Engineer: The target is phosphate-selective porin O and P from Prevotella sp. tf2-5, and the site spans several strands and their adjoining loops.

The target sequence is: MIRNSVIGELHYQPAAHWNLFVKGAVEKASLRKVEAFRNYRTSYTYQAAVQWFPDLTQDARLSLAYVGKSVKYKDGCGLEDYNNNRIELSLIYRIKVY

The starting nanobody, numbered sequentially like the target, is: QVQLQESGGGLVQAGGSLRLSCAASGITDSNYYMAWYRQTPGKQRERIAIILSDGSAYYVDSVKGRFTISRDDAKNTMYLQMNSLIPEDTAVYYCNLDRMGFYGFTDFWGRGTQVTVSS

Here is the predicted structure of the unmutated complex.
């Protein structure tokens, strides 16, 4: 399987305690050496998050994210399109080792 | 690729002043956190001053009132003005820049500049 993708991410910090992120991706998949299955699968991923920093050092943040995925198949390949959606709650932190 | 270059370190007598600079290259926007760290031999690196993307600054107690962090986004350069230096300020000073991603952090570090405060 061969996969080609384009990914984009936007970041906005409206205040010291808050981040907003939007991330999107498009991926096209092909089977190796099968021309009828070139780009037979296209998937779209959509992500948005609101993130809160309890501390102004910004070493940790609590992230509430929406993650959506839409998969489209080429006509005649025998597979049905589908969507997935979820909400994620994450703790993201850094440890700096010197 | 982000690269950081520090300058302004040296030898100074107690009570004196130094100004450290950190020039950043490879920056495409101003949405990044910058900080100064310092380290003495045998100890962990200590973060002493932070400047946020909105210009807000924060200091550890041991340098508050004596050190001032600032940034010039037009030049992509951060500064540390160090006044009323004491021998305990002797250390290697490191520039740090942190860019946030959706799921994590990407840190960049300078090579460090030596500051020596003689009594």
């Amino acid at each position: 399987m061969i996969r080609n993708s384009v990914i984009g991410e936007l970041h906005y910090q409206p205040a010291a305690h808050w981040n907003l992120f939007v991330k999107g991706a498009v991926e096209k998949a092909s089977l190796r050496k099968v021309e009828a299955f070139r780009n037979y699968r296209t998937s779209y991923t959509y992500q948005a998050a609101v993130q809160w920093f309890p501390d102004l050092t910004q070493d940790a943040r609590l992230s509430l994210a929406y993650v959506g995925k839409s998969v489209k198949y080429k006509d005649g390949c025998g597979l049905e399109d589908y969507n997935n959606n979820r909400i994620e709650l994450s703790l993201i932190y850094r440890i700096k080792v010197y | 690729q982000v690269q950081l270059q520090e300058s302004g370190g040296g030898l100074v007598q107690a009570g004196g002043s130094l100004r450290l600079s950190c020039a950043a290259s490879g920056i495409t926007d101003s949405n990044y956190y910058m900080a100064w760290y310092r380290q003495t031999p045998g100890k962990q690196r200590e973060r002493i001053a932070i400047i946020l993307s909105d210009g807000s600054a924060y200091y550890v107690d041991s340098v508050k009132g004596r050190f001032t962090i600032s940034r010039d986004d037009a030049k992509n350069t951060m500064y540390l003005q160090m006044n009323s230096l004491i021998p305990e300020d002797t250390a290697v000073y490191y520039c740090n820049l942190d860019r946030m991603g959706f799921y994590g952090f990407t840190d960049f570090w300078g090579r460090g500049t030596q500051v020596t405060v003689s009594s």

How do they meet?

Analyst: The binder's CDR3 lies across the strands and reaches target Arg94 and Lys96. CDR2 meets the target loop around Thr57, and framework residues surround target Tyr98. All structures and binding outcomes here are computed, with no measured affinities behind them.

Engineer: Taking the start as the working design, what does Phe105Ile do?

Analyst: Computed binding goes down sharply. Binder Phe105, in CDR3, rests against target Tyr93 and Arg94. The candidate cannot be placed reliably, but a branched side chain probably cannot replace the ring's broad, flat surface.

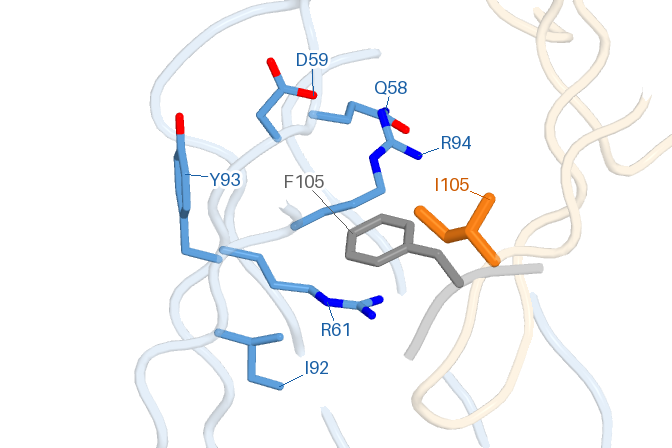
Phe105Ile near target Tyr93 and Arg94, with the old side chain gray, the new one orange and target residues blue. Each close-up shows one of several predicted models, with close polar atoms joined by dashes; the description keeps to bonds found in a majority of the models.

Engineer: What about Asp98Asn/Phe105Ser?

Analyst: The calculation strongly disfavors it. The binder gives up both the ring and the charge behind Asp98's salt bridge to target Arg94. Either loss could matter, and no dependable structure emerges.

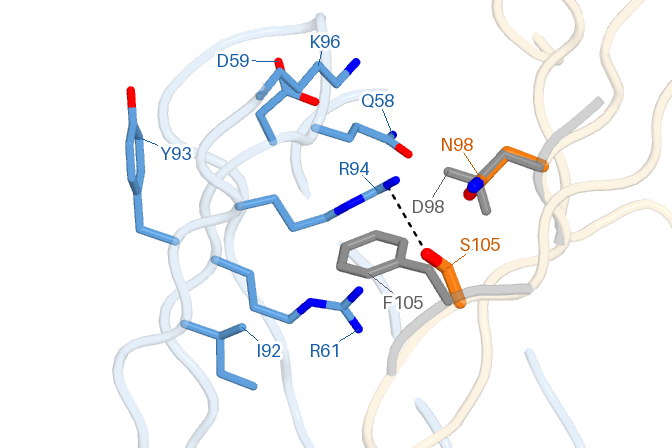
Asp98Asn/Phe105Ser near target Tyr93, Arg94 and Lys96.

Engineer: And Tyr33Glu/Leu52Phe, in CDR1 and CDR2?

Analyst: It underperforms badly in silico. Binder Tyr33 originally touches target Arg94, and binder Leu52 touches target Gln58. With the new arrangement uncertain, neither the added charge nor the added bulk can be singled out.

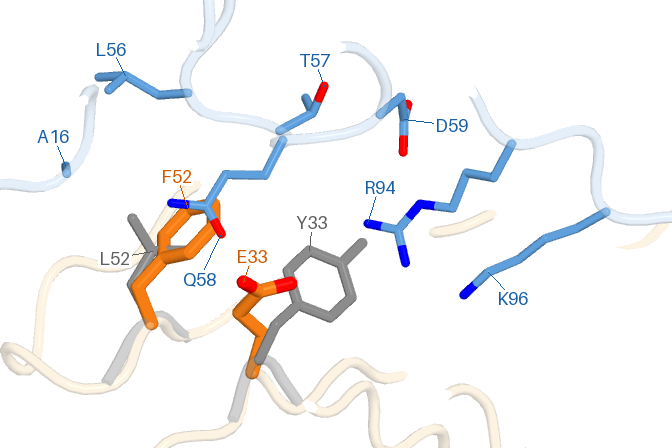
Tyr33Glu/Leu52Phe overlaid on the earlier pose, near target Gln58 and Arg94.

Engineer: How does Tyr33Thr/Phe105Leu fare?

Analyst: The modelled interaction gets weaker. Two binder rings that lean on target Arg94 are removed together, which may leave it less well covered, though the candidate's placement is unreliable.

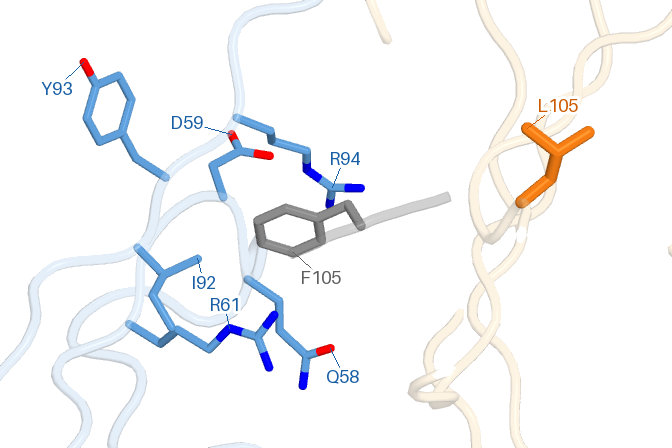
Phe105Leu overlaid on the earlier pose, near target Tyr93 and Arg94.

Engineer: What happens with Asp107Leu, in CDR3?

Analyst: It is predicted to diminish binding. Binder Asp107 forms salt bridges with target Arg94 and Lys96. Leucine's contacts are unresolved, but it cannot pair with either charge, a likely reason for the decline.

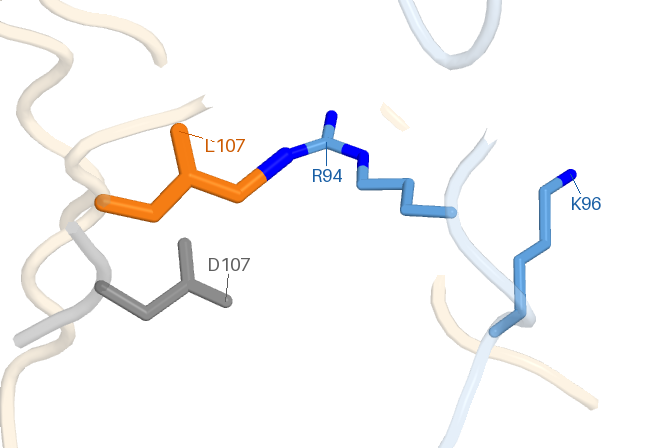
Asp107Leu beside target Arg94 and Lys96.

Engineer: And Ile50Asp, in CDR2?

Analyst: Computed binding falls steeply, so the start remains the working design. Binder Ile50 sits against target Thr57. There is no trustworthy pose for the candidate, but burying a charge in place of a hydrophobic contact is plausibly costly.

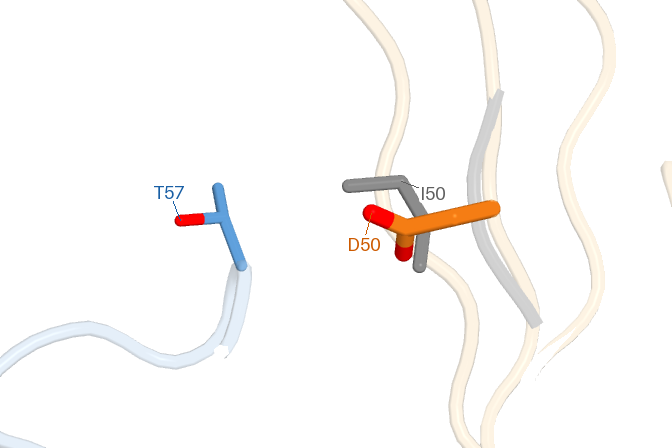
Ile50Asp overlaid on the earlier pose, beside target Thr57.

Engineer: What does Gly101Thr do in CDR3?

Analyst: The calculation favors it, and it joins the working design. The backbone hydrogen bond to target Arg61 persists. Elsewhere, binder Asn31, Leu52 and Phe105 gain contacts with target His11, Ala16 and Ile92, respectively, while binder Tyr33 stops packing against target Arg94. Threonine is less flexible than glycine and may steady the loop.

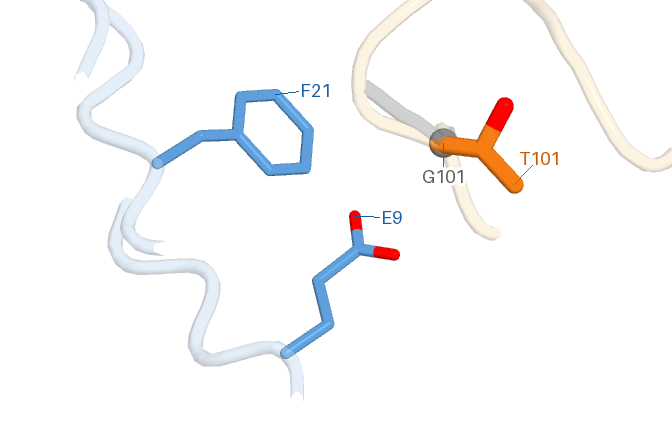
Gly101Thr near target Glu9 and Phe21.

Engineer: How about Asn31Ser/Leu52His?

Analyst: This candidate outperforms in silico and becomes the working design. Binder His52 keeps leucine's contacts with target Ala16 and Gln58, adding packing and a backbone hydrogen bond at target Leu56. In CDR1, binder Ser31 bonds to the target backbone at Tyr12 as well as His11. Other contacts come and go, and either substitution could account for the gain.

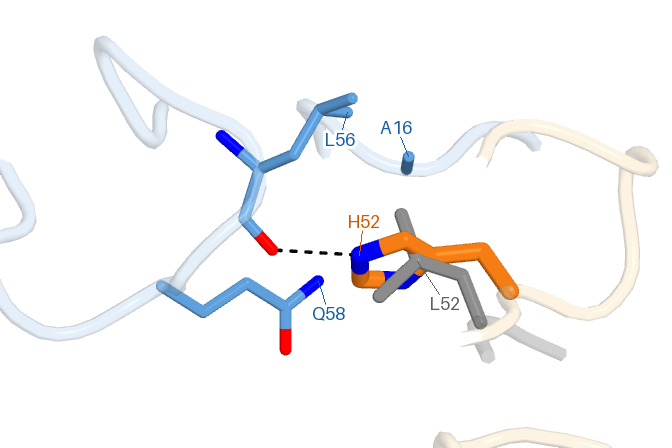
Leu52His among target Ala16, Leu56 and Gln58.

Engineer: And Ser30Gly/Ser53Tyr?

Analyst: Computed binding is essentially unchanged, and neither is kept. Binder position 30 goes from grazing target Tyr12 and Gln13 to grazing His11, while binder position 53 only brushes target Gln13 either way. Both seem peripheral.

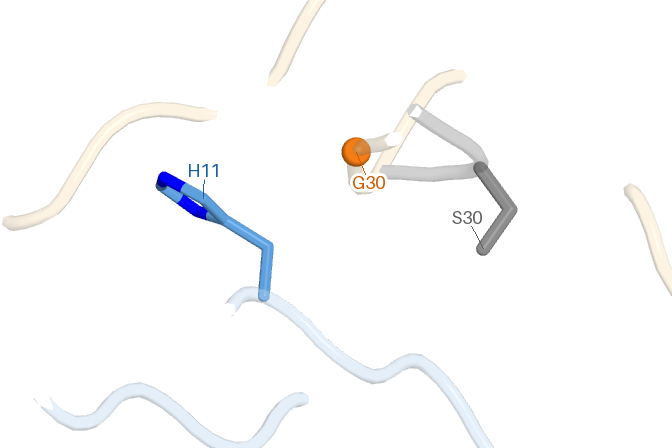
Ser30Gly near target His11, with the old binder overlaid on the new pose.

Engineer: What comes of Asp54Ser/Asp107Lys?

Analyst: The modelled interaction weakens. Binder Asp54 contacts target Ala15 and bonds to Ala16's backbone, whereas serine hardly reaches. Binder position 107 trades a salt bridge to target Lys96 and a hydrogen bond to Tyr98 for a positive charge near target Arg94. Framework contacts also disappear. Repulsion probably contributes, although the effects are not separated.

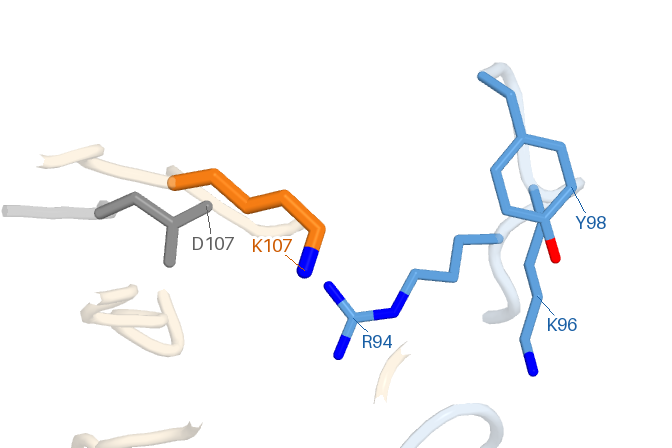
Asp107Lys near target Arg94, Lys96 and Tyr98.

Engineer: What about Ser31Asn/Met100Pro?

Analyst: The pair is predicted to boost binding and is carried forward. Binder Met100 touches target Phe53, Gln58 and Arg61; proline keeps Phe53 and exchanges the others for His11 and Asn19. The restored binder Asn31 bonds to the backbone of target His11 and Gln13. Proline may help shape CDR3, but its share of the gain is unknown.

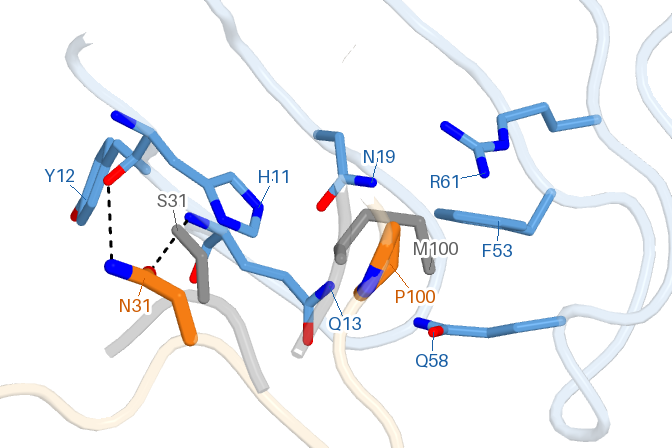
Ser31Asn/Met100Pro near target His11, Gln13, Asn19 and Phe53.

Engineer: How does Tyr33Phe/Phe105Met compare?

Analyst: It underperforms in silico. Without its hydroxyl, binder position 33 still touches target Gln58 but loses hydrogen bonds to target Arg94 and the Thr57 backbone. Binder Phe105 by now contacts target Arg61, Ile92, Tyr93 and Arg94, of which methionine retains only Arg94. Both losses may count.

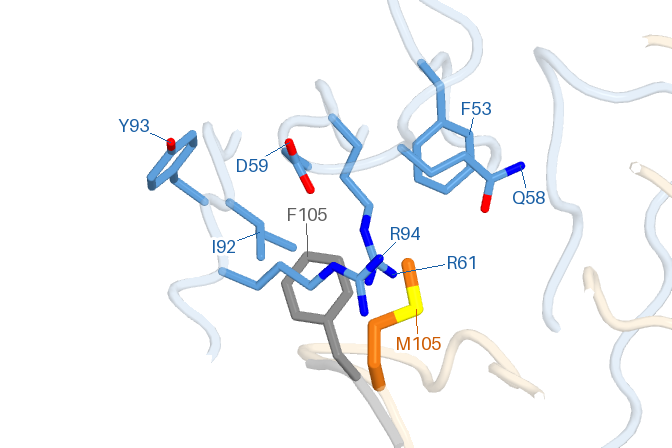
Phe105Met near target Arg61, Ile92, Tyr93 and Arg94.

Engineer: And Arg99Ser, in CDR3?

Analyst: Computed binding goes down. Both side chains merely skim target His11, so the contacts do not explain this result.

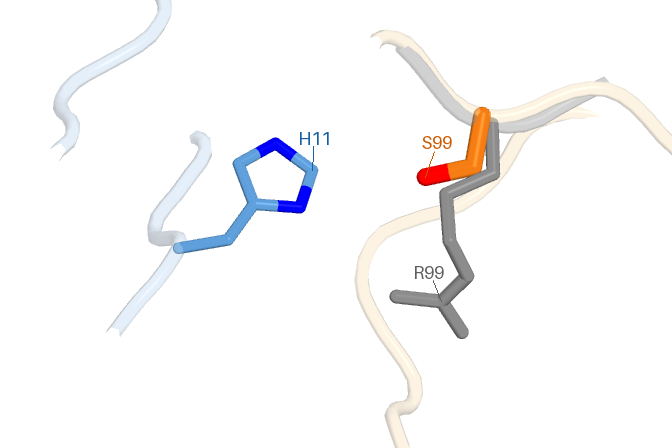
Arg99Ser beside target His11.

Engineer: What does His52Leu/Phe105Thr do?

Analyst: The modelled interaction gets much weaker. Binder Leu52 holds only target Ala16, losing Gln58 and Leu56 along with histidine's hydrogen bond. Binder Thr105 holds only target Arg94. Thinner contact at two separate patches probably explains the drop.

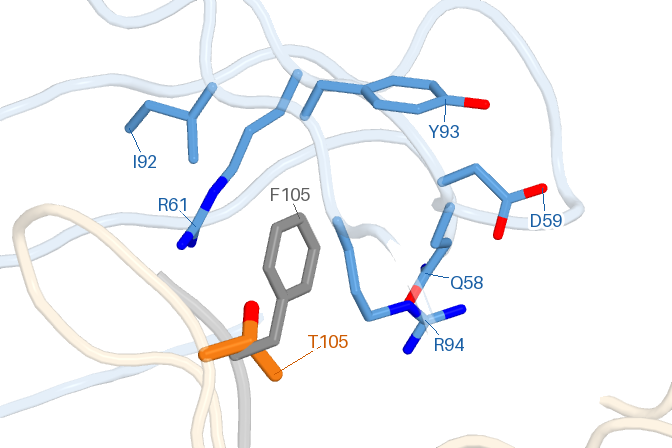
Phe105Thr near target Arg61, Ile92, Tyr93 and Arg94.

Engineer: How about Arg99Phe/Phe105Ile?

Analyst: It is heavily disfavored by the calculation. Binder Arg99 has little contact with target His11, whereas binder Phe105 packs broadly, and the replacements cannot be located with confidence. Phe105Ile alone is predicted to hurt the starting design greatly, so it may suffice here.

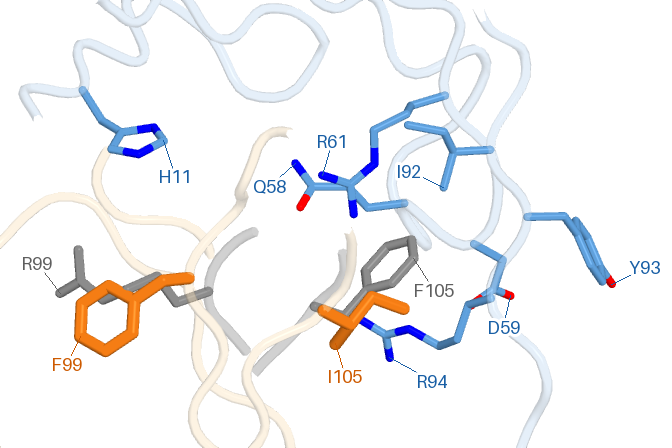
Arg99Phe/Phe105Ile near target His11, Tyr93 and Arg94.

Engineer: And Asp54Asn/Phe102Leu?

Analyst: It is predicted to diminish binding greatly. Binder Phe102, in CDR3, lies against target Phe21, Lys23, Gln47, Ala48, Ala49 and Ala65, while leucine keeps only Gln47, suggesting that this strand surface suits a larger ring. Binder Asn54 also loses aspartate's bond to the backbone of target Ala16, so both substitutions may contribute.

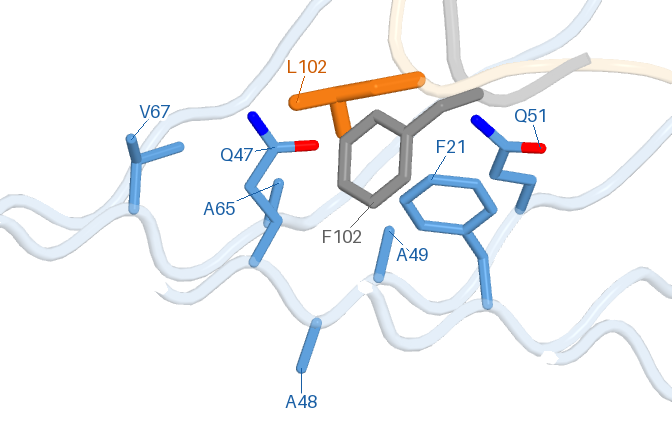
Phe102Leu near target Phe21, Gln47, Ala49 and Ala65.

Engineer: Which design comes out best overall?

Analyst: The one carrying Leu52His/Met100Pro/Gly101Thr, with binder position 31 back at asparagine. It far outperforms the start in silico, and its interface is predicted with moderate confidence.

Its sequence is: QVQLQESGGGLVQAGGSLRLSCAASGITDSNYYMAWYRQTPGKQRERIAIIHSDGSAYYVDSVKGRFTISRDDAKNTMYLQMNSLIPEDTAVYYCNLDRPTFYGFTDFWGRGTQVTVSS

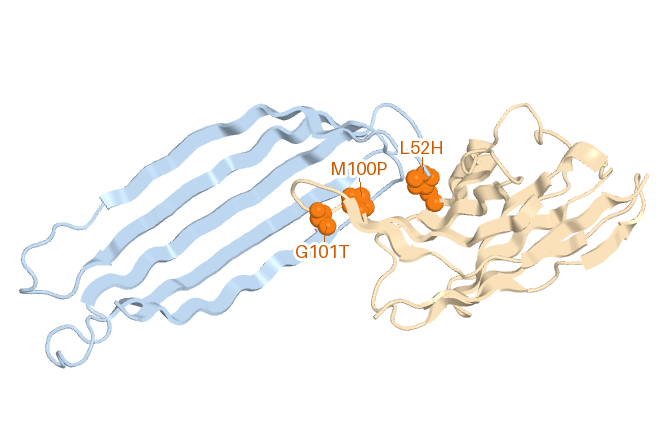
The final complex, with the target pale blue, the binder pale orange and the Leu52His/Met100Pro/Gly101Thr side chains as orange spheres.

Engineer: What does this target want from a binder?

Analyst: The predictions favor aromatic packing and complementary charge in CDR3. Binder Phe105 covers the target patch around Tyr93 and Arg94, and every candidate replacing it is disfavored. Binder Phe102 covers the strands, though its evidence comes from a paired substitution. Acidic binder Asp98 and Asp107 meet the basic patch of target Arg94 and Lys96.

They also favor binder Thr101 over glycine, hydrophobic Ile50, and Arg99 for unclear reasons. Paired substitutions support binder Pro100 and the hydrogen-bonding side chains of Tyr33, His52 and Asp54. On the binder, they argue against removing the rings at 102 and 105, putting an acid at 50, and making 107 hydrophobic or positive.